# Mutations in an antibody Fv directed at a Variovorax DUF1488 protein

The target was a DUF1488 domain-containing protein from Variovorax.

Target sequence: MFSEAIHCRDTETVRFAIYPDGFDGPRIIARISDDALHQIFAAPRDDASLAAACQAHFSRIEAKALERHHAAPQTAVLLDTVDFCTEAVAEMSVA

Starting Fv, with the heavy chain (HC) and light chain (LC) each numbered sequentially: VH: EVQLVQSGAEVKKPGASVKVSCKASGYTFTSHAIHWVRQAPGQGLEWIGGILPSTGDAYYRRKFQGRVTMTADTSTSTVYMELSSLRSEDTAVYYCARVGPSRLLFYGPFDYWGQGTLVTVSS VL: DVQVTQSPSSLSASVGDRVTITCRSSQSLLDNDGDNDLSWYLHKPGKAPQLLIYDASNRASGVPDRFSGSGSGTDFTLTISSLQPEDFATYYCLQEYIPPRTFGQGTKVEIK

Backbone model:
Amino acid sequence: MFSEAIHCRDTETVRFAIYPDGFDGPRIIARISDDALHQIFAAPRDDASLAAACQAHFSRIEAKALERHHAAPQTAVLLDTVDFCTEAVAEMSVA
Amino acid sequence: EVQLVQSGAEVKKPGASVKVSCKASGYTFTSHAIHWVRQAPGQGLEWIGGILPSTGDAYYRRKFQGRVTMTADTSTSTVYMELSSLRSEDTAVYYCARVGPSRLLFYGPFDYWGQGTLVTVSS
Amino acid sequence: DVQVTQSPSSLSASVGDRVTITCRSSQSLLDNDGDNDLSWYLHKPGKAPQLLIYDASNRASGVPDRFSGSGSGTDFTLTISSLQPEDFATYYCLQEYIPPRTFGQGTKVEIK
């Protein structure tokens, strides 16, 4: 698993790509907020650390972006902290 | 100082295989896809396919499916393209090219290119 | 497959001339992030191709100001504002959104 994510200071997001139909199909550009990377994935807030956190956790980030895309194909994919908090709460509440 | 250095020219007979190497340096090898493009004499550029070195996943243009295999060796930062069942029309200069970092995509602009490898197929 | 057609196929020009090359795609190349996934390359015999323009309009690092790209969707243009001796080459556009990746057939710019 790997991706070189690009930090976009003007939007305070890290940009990446997903391929819902595989690499034979079109790509969809997605973003994850700096806040999500910091709060959920413990990234320091500098450009390099935010991009590295997206790379280090890419399988989970990609899975969520694909989920969002499939649910609303016409809507831009911007992941934020709320996209990851429900998973944590659900896991805890099963106990 | 990104560099892609390819193996030397090859002369092959029809029906043989050729394996061209592309050694990358000056960047994080697993952060960029590497694609292969060729140019036959008197022709334009033709995309063959690409590989994502981090996963080893490769995707090929349909006309080459079944005859081409792309692999990556992360320990040597080297990508290989093997083309089998060679025909005279496979005579071309073969280039490896790196997908630029601005988009982090399997597909994207080719910002650095290898020097090219001439493969000649003749009886 | 997406067809990408360049015009003209060749042209003759003098140093100092303004040169315009067009690239037409059979499908829109505009992605969901608002970028047009089309790039332009310069290719001289015996040399590797060189990236000039990416995302239709962005000049690659080290490329002189005389090169510019424009267009959106299906119609794209490469302009060389004042042709220099090193600019005599073949130019290719490449669509990079819809597989398979396809180059235009090329435009050869020759000395008049």
């Amino acid at each position: 698993m790997f991706s070189e994510a690009i930090h976009c200071r003007d939007t305070e997001t890290v940009r990446f790509a997903i391929y819902p139909d595989g690499f034979d199909g079109p790509r969809i550009i997605a973003r994850i907020s700096d806040d999500a990377l910091h709060q959920i994935f413990a990234a320091p807030r500098d450009d390099a650390s935010l991009a590295a956190a997206c790379q280090a956790h890419f399988s989970r980030i990609e899975a969520k972006a694909l989920e969002r895309h499939h649910a609303a194909p016409q809507t831009a994919v911007l992941l934020d902290t709320v996209d990851f908090c429900t998973e944590a709460v659900a896991e805890m509440s099963v106990a | 100082e990104v560099q892609l250095v390819q193996s030397g020219a090859e002369v092959k007979k029809p029906g043989a295989s050729v394996k061209v190497s592309c050694k990358a340096s000056g960047y994080t090898f697993t952060s960029h896809a590497i694609h292969w493009v060729r140019q036959a004499p008197g022709q334009g550029l033709e995309w063959i396919g690409g590989i994502l070195p981090s996963t080893g996943d490769a995707y090929y243009r349909r006309k080459f499916q079944g005859r081409v295999t792309m692999t990556a060796d992360t320990s040597t930062s080297t990508v290989y393209m093997e083309l089998s069942s060679l025909r005279s029309e496979d005579t071309a200069v073969y280039y490896c090219a790196r997908v630029g970092p601005s988009r982090l995509l399997f597909y994207g602009p080719f910002d650095y290119w290898g020097q090219g490898t001439l493969v000649t197929v003749s009886s | 497959d997406v067809q990408v057609t360049q015009s003209p196929s060749s042209l003759s020009a003098s140093v100092g001339d303004r040169v315009t090359i067009t690239c037409r795609s059979s499908q829109s190349l505009l992605d969901n992030d608002g970028d047009n996934d089309l790039s332009w390359y310069l290719h001289k015999p015996g040399k590797a191709p060189q990236l000039l323009i990416y995302d239709a309009s962005n000049r690659a690092s080290g490329v002189p100001d005389r090169f510019s790209g424009s267009g959106s969707g299906t119609d794209f243009t490469l302009t060389i504002s004042s042709l220099q001796p090193e600019d005599f080459a073949t130019y290719y556009c490449l669509q990079e959104y819809i597989p398979p990746r396809t180059f235009g057939q090329g435009t050869k710019v020759e000395i008049k």

No experiment underlies the structures or binding outcomes described here; all are computed predictions.

## 1. HC Y59→F + HC R103→K

In the starting design, HC Y59 in CDR-H2 lay against target F23 and D24, while HC R103 in CDR-H3 sat near the like charge of target R27. The double mutant was predicted to bind better and became the running best.

HC F59 kept both contacts and added target F2. HC K103 rested on target R15 and I29, with a hydrogen bond from its backbone to R15. The neighbouring HC L104 and L105 gained hydrophobic contacts, although LC salt bridges to target R15 and R27 were lost. Less repulsion and better packing may have outweighed that loss, but neither mutation was tested alone.

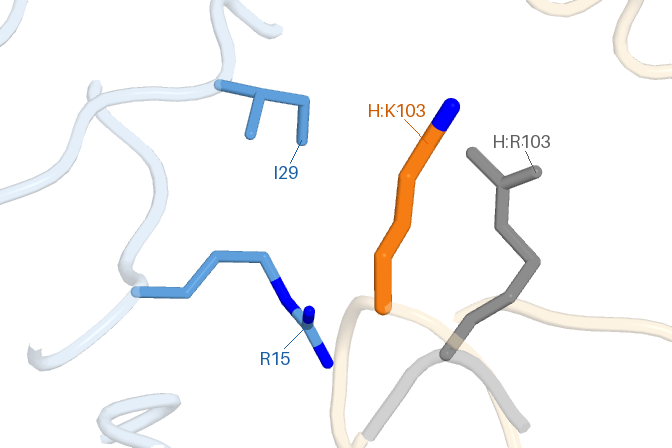
HC R103→K near target R15 and I29, with the old binder laid onto the new pose, the old side chain in gray, the new one in orange and target residues in blue. In every panel, a dashed line is a polar contact in that particular model; the text follows the consensus of the predictions, so the two can differ.

## 2. HC P101→Q

HC P101, in CDR-H3, had no lasting contact with the target. With glutamine in its place, predicted affinity was essentially unchanged, and the proline was kept.

HC Q101 only grazed target I6, and HC L104 picked up target F16. The position probably lay too far toward the edge of the interface for this exchange to matter.

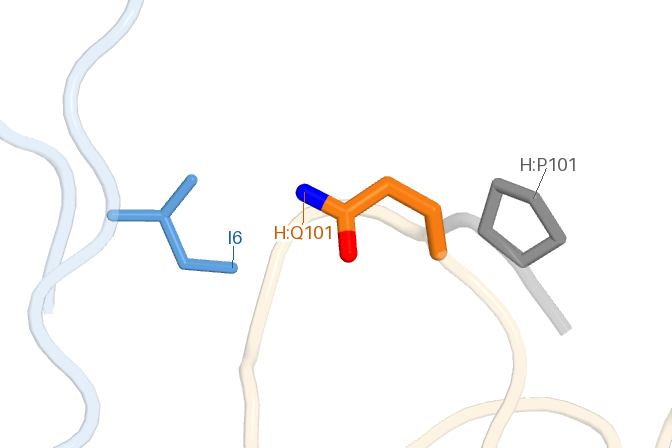
HC P101→Q beside target I6.

## 3. HC L104→S + LC N32→D

HC L104 nestled among target E4, A17, R27 and I29. LC N32, in CDR-L1, touched target I28 and I29 and hydrogen-bonded to the I29 backbone. The variant ranked far worse than the running best and was discarded.

No reliable bound structure emerged. Serine would remove most of the leucine's nonpolar surface, and aspartate would replace an amide that can donate a hydrogen bond with a charged group that cannot. Either could have been responsible.

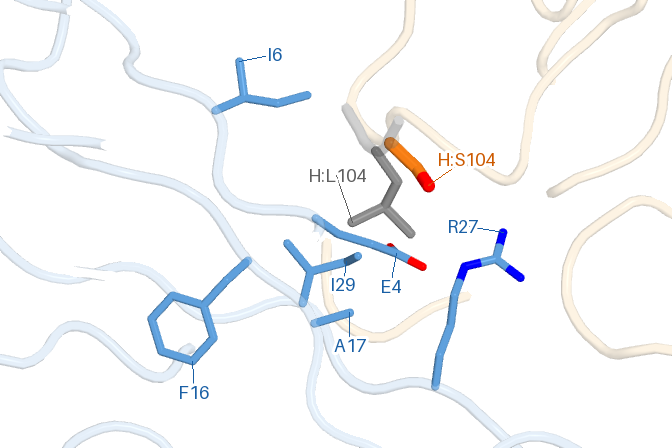
HC L104→S laid onto the earlier design's pose, among target E4, I6, F16, A17, R27 and I29.

## 4. HC K103→D + HC F106→L

HC K103 contacted target R15 and I29, and HC F106, further along CDR-H3, met the rings of target F2 and F23. Together, the mutations had a negative predicted effect and were not kept.

The Fv shifted on the target. HC D103 merely brushed target I6, while HC L106 lay against target Y19 and F23 and bonded to E4 through its backbone. Some contacts formed elsewhere, but HC D57 lost target F2 and HC L104 lost A17. The acid found no salt bridge with target R15, suggesting that an opposite charge could not by itself replace lysine's long, packing side chain. The smaller residue at HC 106 may also have contributed.

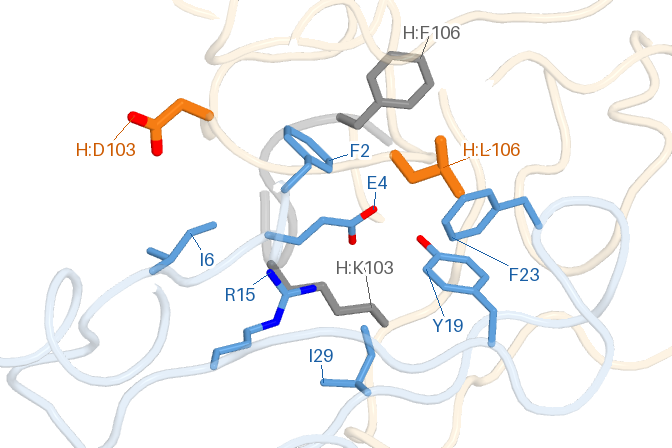
HC K103→D + HC F106→L with target F2, E4, I6, R15, Y19, F23 and I29.

## 5. HC S102→Q

HC S102 used its backbone to hydrogen-bond to target R15. The glutamine variant ranked about level with the running best, which stayed in place.

HC Q102 made only glancing contact with target R15. HC K103 lost its packing against target R15 and I29, whereas HC L104 gained R15 and F16 and released R27. The loop appeared to have traded contacts of similar worth.

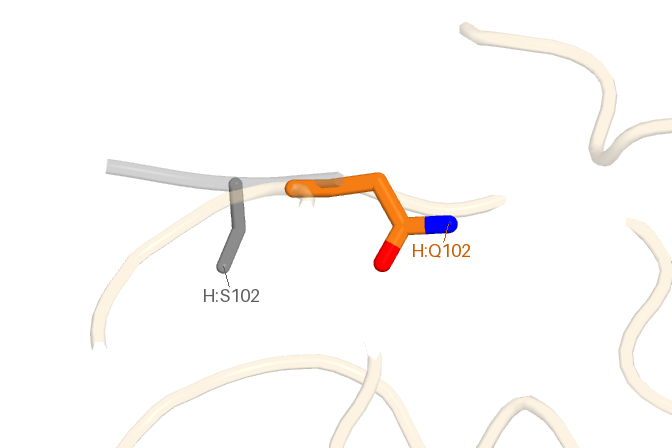
HC S102→Q, with no target residue near enough to be drawn.

## 6. HC D57→E + LC N32→D

HC D57, in CDR-H2, leaned on target F2, and LC N32 held the target strand at I28 and I29. Predicted affinity was far lower, and both mutations were dropped.

The complex could not be modelled with confidence. This was the second large setback involving LC N32→D, which cast suspicion on placing a carboxylate against the target backbone. An effect of the longer acid at HC 57 could not be excluded.

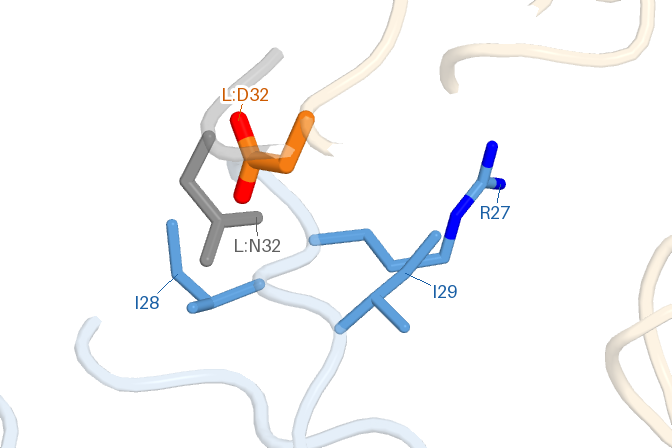
LC N32→D alongside target R27, I28 and I29.

## 7. HC K103→F + HC Y107→W

HC K103 lay along target R15 and I29, while HC Y107, in CDR-H3, touched target F23 and R27. With larger aromatic groups at both sites, the Fv was predicted to bind worse, so the running best stood.

Its placement on the target was uncertain, leaving no contacts to explain the result. Crowding by one or both rings was a possibility.

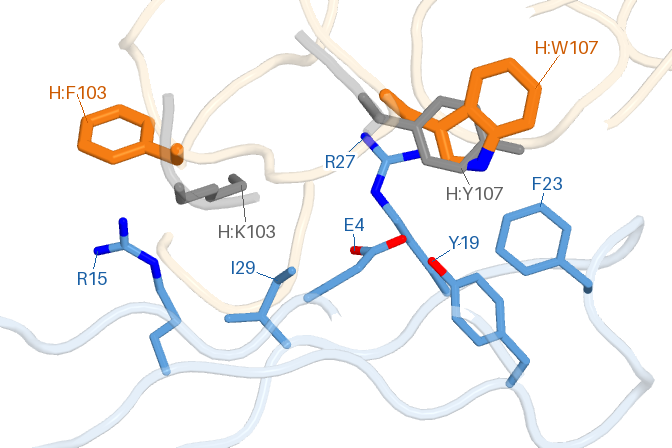
HC K103→F + HC Y107→W laid onto the earlier design's pose, with target E4, R15, Y19, F23, R27 and I29.

## 8. HC L105→K

HC L105 sat against E4 and I6 near the target's N-terminus. Lysine made no appreciable difference to predicted binding and was not adopted.

HC K105 still touched target I6 and bonded to E4 through its backbone, and HC Y107 gained target Y19. Lysine's aliphatic stem plausibly stood in for leucine, while its charge formed no salt bridge.

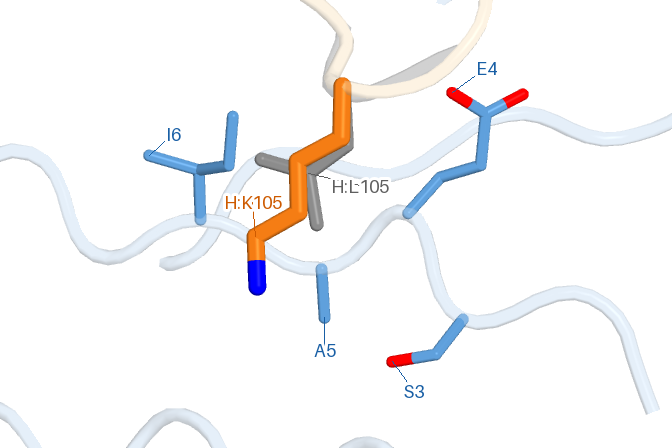
HC L105→K next to target S3, E4, A5 and I6.

## 9. HC Y107→H + LC P99→N

HC Y107 rested on target F23 and R27, and LC P99, in CDR-L3, on target D24. This variant was predicted to bind far better and took over as the running best.

HC H107 preserved the tyrosine's contacts, hydrogen-bonded to target E4 and Y19, and also engaged E4 through its backbone. LC N99 stayed against target D24 and bonded to the F23 backbone. In addition, HC L105 formed a main-chain hydrogen bond with target E4 and HC L104 reached F16, though HC F59 lost D24. The compact imidazole and the new amide probably satisfied polar groups at little cost in packing. Their separate shares were unresolved.

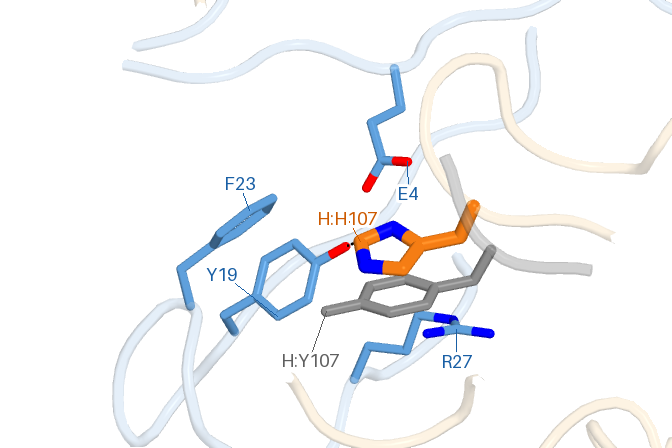
HC Y107→H among target E4, Y19, F23 and R27.

## 10. LC D33→N

LC D33, in CDR-L1, touched target I29 and formed a salt bridge with R31. Replacing the acid with its amide was computed to be unfavorable, and aspartate was retained.

LC N33 kept the contact with target I29 but offered R31 only a neutral hydrogen bond. Because the two side chains are nearly identical in shape, this single mutation pointed to the value of the negative charge.

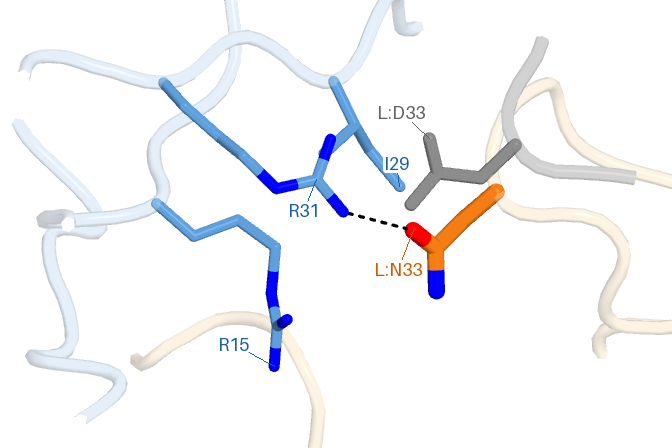
LC D33→N with target R15, I29 and R31.

## 11. HC F59→Y + HC H107→Y

This variant restored two starting tyrosines. HC F59 had been touching target F23, and HC H107 had been bonded to target E4 and Y19 while contacting F23 and R27. It ranked worse and was set aside.

HC Y59 gained a hydrogen bond to target D24. HC Y107, however, only lay against target E4 and R27, with none of histidine's hydrogen bonds, and both it and HC F106 lost F23. Since LC N99 was still present, the result suggested that histidine had contributed to the earlier gain, although HC 59 changed too.

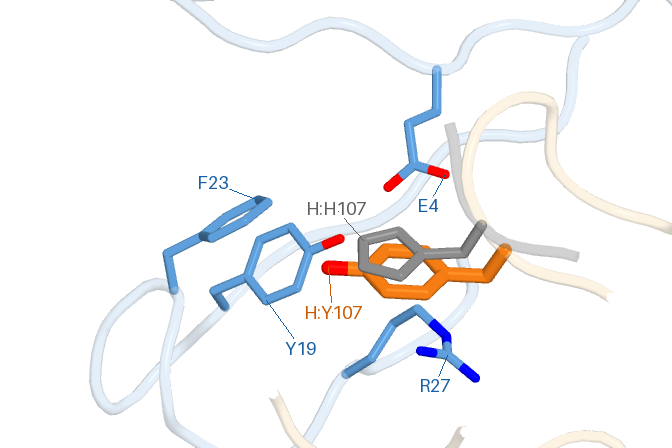
HC H107→Y surrounded by target E4, Y19, F23 and R27.

## 12. HC L104→H + HC L105→Q

HC L104 contacted target E4, F16, A17, R27 and I29, while HC L105 touched E4 and I6 and paired with the E4 backbone. The predicted effect was strongly negative, and both leucines stayed.

HC H104 only skimmed target E4, R15 and R27, as HC Q105 did S3 and E4. The backbone bonds from HC F106 and H107 to target E4 disappeared, and a regained salt bridge between LC D31 and target R27 did not compensate. The polar pair probably failed to seat the loop, disturbing its neighbours as well.

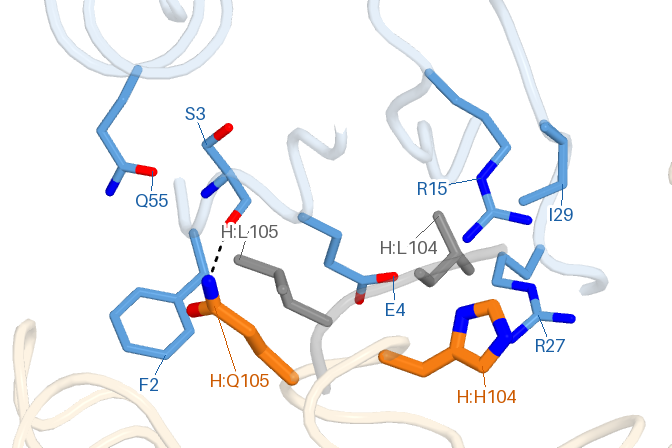
HC L104→H + HC L105→Q with target F2, S3, E4, R15, R27, I29 and Q55.

## 13. HC L104→D + HC L105→T

The same leucines, which spanned the target from E4 and I6 to F16 and I29, were exchanged for shorter polar residues. The Fv was predicted to bind far worse and was not carried forward.

Both new residues made only marginal contact with target I6 and R15. HC K103 lost its packing on target R15, HC F106 lost F23, and HC H107 lost its backbone bond to E4. LC R101 also came near the like charge of target R27. Despite the surrounding arginines, this patch seemed to need nonpolar bulk more than an acid.

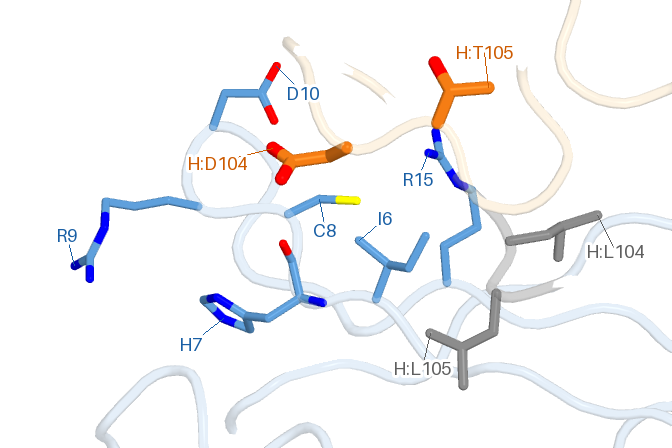
HC L104→D + HC L105→T near target I6 to D10 and R15, with the old binder laid onto the new pose.

## 14. HC L105→E + HC F106→R

HC L105 lay on target E4 and I6, and HC F106 on F2, E4 and F23; both bonded to E4 through their backbones. Introducing two charges gave much lower predicted affinity, leaving the running best unchanged.

The binding pose moved, and neither new residue held a stable contact. HC K103 let go of target R15, which paired with LC D33, and HC L104 lost target F16. As lysine had been tolerated at HC 105, charge as such was an unlikely cause there. Repulsion between glutamate and target E4, or loss of the HC 106 ring, was more plausible.

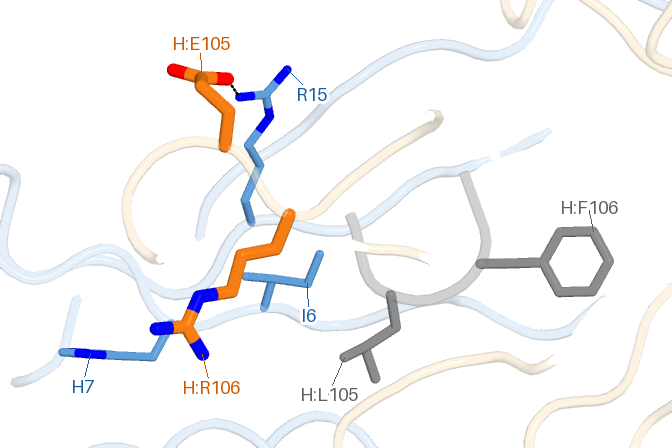
HC L105→E + HC F106→R near target I6, H7 and R15, with the old binder laid onto the new pose.

## 15. HC F106→H + LC N32→D

HC F106 bridged target F2, E4 and F23, while LC N32 touched target I28 and I29 and bonded to the latter's backbone. The combination was computed to be highly unfavorable and was rejected.

No dependable pose was obtained, as with both earlier variants containing LC N32→D. That mutation was therefore the leading suspect, though it was never isolated, and histidine may also have suited the target's phenylalanines poorly.

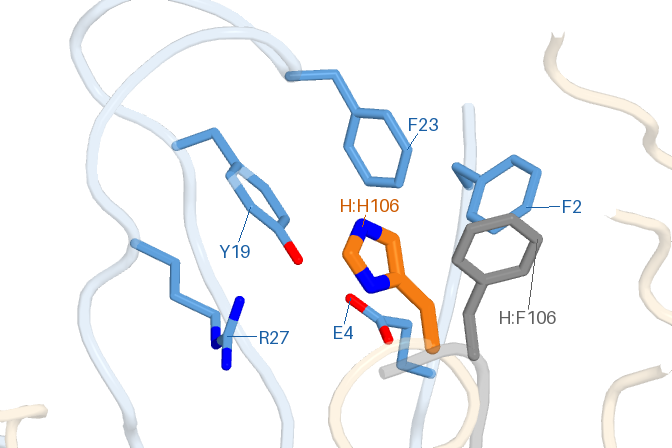
HC F106→H laid onto the earlier design's pose, with target F2, E4, Y19, F23 and R27.

## 16. HC L105→P

HC L105 contacted target E4 and I6 and shared a main-chain hydrogen bond with E4. With proline, predicted affinity was higher, and this variant became the running best.

Lacking an amide hydrogen, HC P105 gave up that bond, but its ring fitted along target E4, A5 and I6. HC L52 gained target E4 and LC N99 packed against F23, while HC L104 lost A17 and R27 and HC F106 lost F23. Proline may have held CDR-H3 in a shape suited to the target's N-terminal segment; the mixed contact changes did not settle the matter.

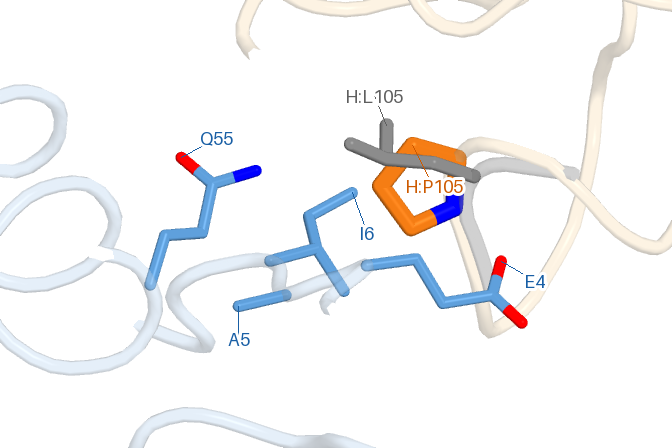
HC L105→P beside target E4, A5, I6 and Q55.

## 17. HC P105→I + LC I98→V

HC P105 lay along target E4, A5 and I6, and LC I98, in CDR-L3, covered target G25 and P26. The variant ranked far worse, and neither mutation was kept.

HC I105 retained target E4 and I6 but not A5, and LC V98 touched the same residues as before. HC L52 lost target E4, while HC K103 and L104 gained contacts. These modest changes did not explain so large a drop. Replacing proline's constrained ring with a β-branched side chain may have been costly, as may shortening LC 98.

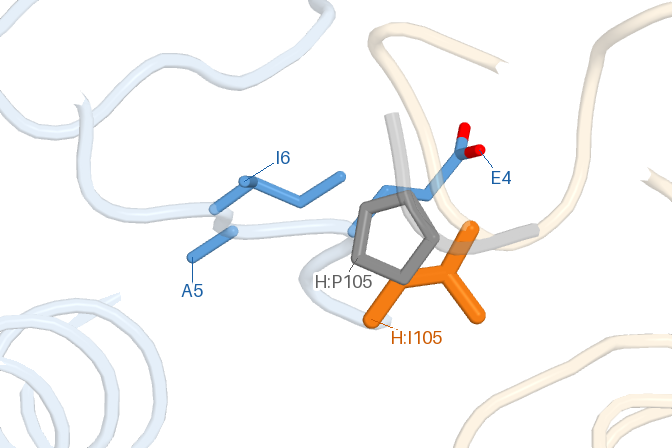
HC P105→I against target E4, A5 and I6.

## 18. HC F106→L + LC N99→P

HC F106 touched target F2 and E4, with a backbone bond to E4, and LC N99 lay against target F23 and bonded to its backbone. The pair was predicted to bind far worse, and the running best was retained.

HC L106 kept the phenylalanine's partners, but LC P99 could only pack against target F23, without the hydrogen bond. HC H107 lost its backbone bond to target E4, HC L52 lost F2 and HC L104 lost I29, with some gains at target R15 and A17. Loss of the amide, the aromatic surface or both probably loosened the fit.

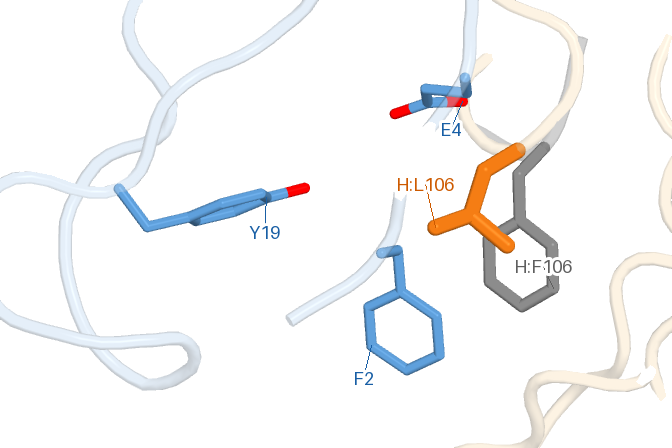
HC F106→L with target F2, E4 and Y19.

## The best design and what the target favors

The best design overall was variant 16, which carried HC Y59→F + HC R103→K + HC L105→P + HC Y107→H + LC P99→N. It was predicted to bind far better than the starting Fv, and its interface was modelled with confidence.

Final sequence: VH: EVQLVQSGAEVKKPGASVKVSCKASGYTFTSHAIHWVRQAPGQGLEWIGGILPSTGDAFYRRKFQGRVTMTADTSTSTVYMELSSLRSEDTAVYYCARVGPSKLPFHGPFDYWGQGTLVTVSS VL: DVQVTQSPSSLSASVGDRVTITCRSSQSLLDNDGDNDLSWYLHKPGKAPQLLIYDASNRASGVPDRFSGSGSGTDFTLTISSLQPEDFATYYCLQEYINPRTFGQGTKVEIK

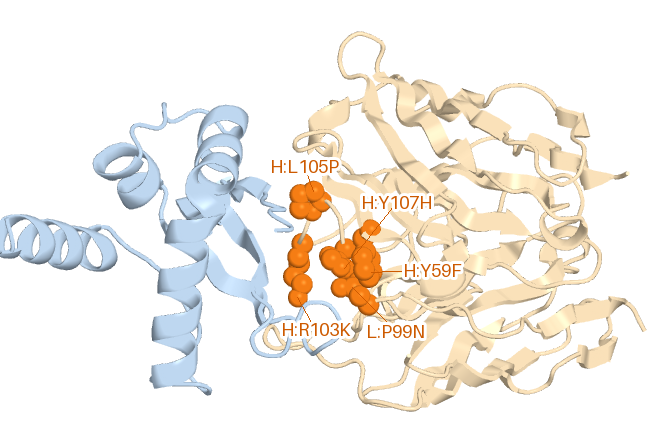
The whole final complex, with the target in pale blue, the binder in pale orange and side chains that differ from the start as orange spheres.

The predictions favored a CDR-H3 that lay across the target's N-terminal segment and adjacent strands, combining nonpolar packing with backbone hydrogen bonds to target E4 and R15. The preferred residues were lysine at HC 103 against target R15, leucine at HC 104 against F16 and I29, proline at HC 105 along E4 to I6, phenylalanine at HC 106 beside F2, and a compact, hydrogen-bonding histidine at HC 107. In CDR-H2, HC L52, D57 and F59 covered target F2 and F23.

On the light chain, the predictions favored amides facing the target backbone, with LC N32 at I29 and LC N99 at F23, and an acid at LC 33 facing target R31. LC D37 and E96 also paired with target R27, although neither was varied.

The predictions argued against neutralizing LC D33 and, less directly, against an acid at LC 32, polar residues at HC 104, replacing HC F106, rings larger than histidine at HC 107, and giving up HC P105 or LC N99. Most of these cautions came from paired mutations, so they applied most firmly to the combinations tested.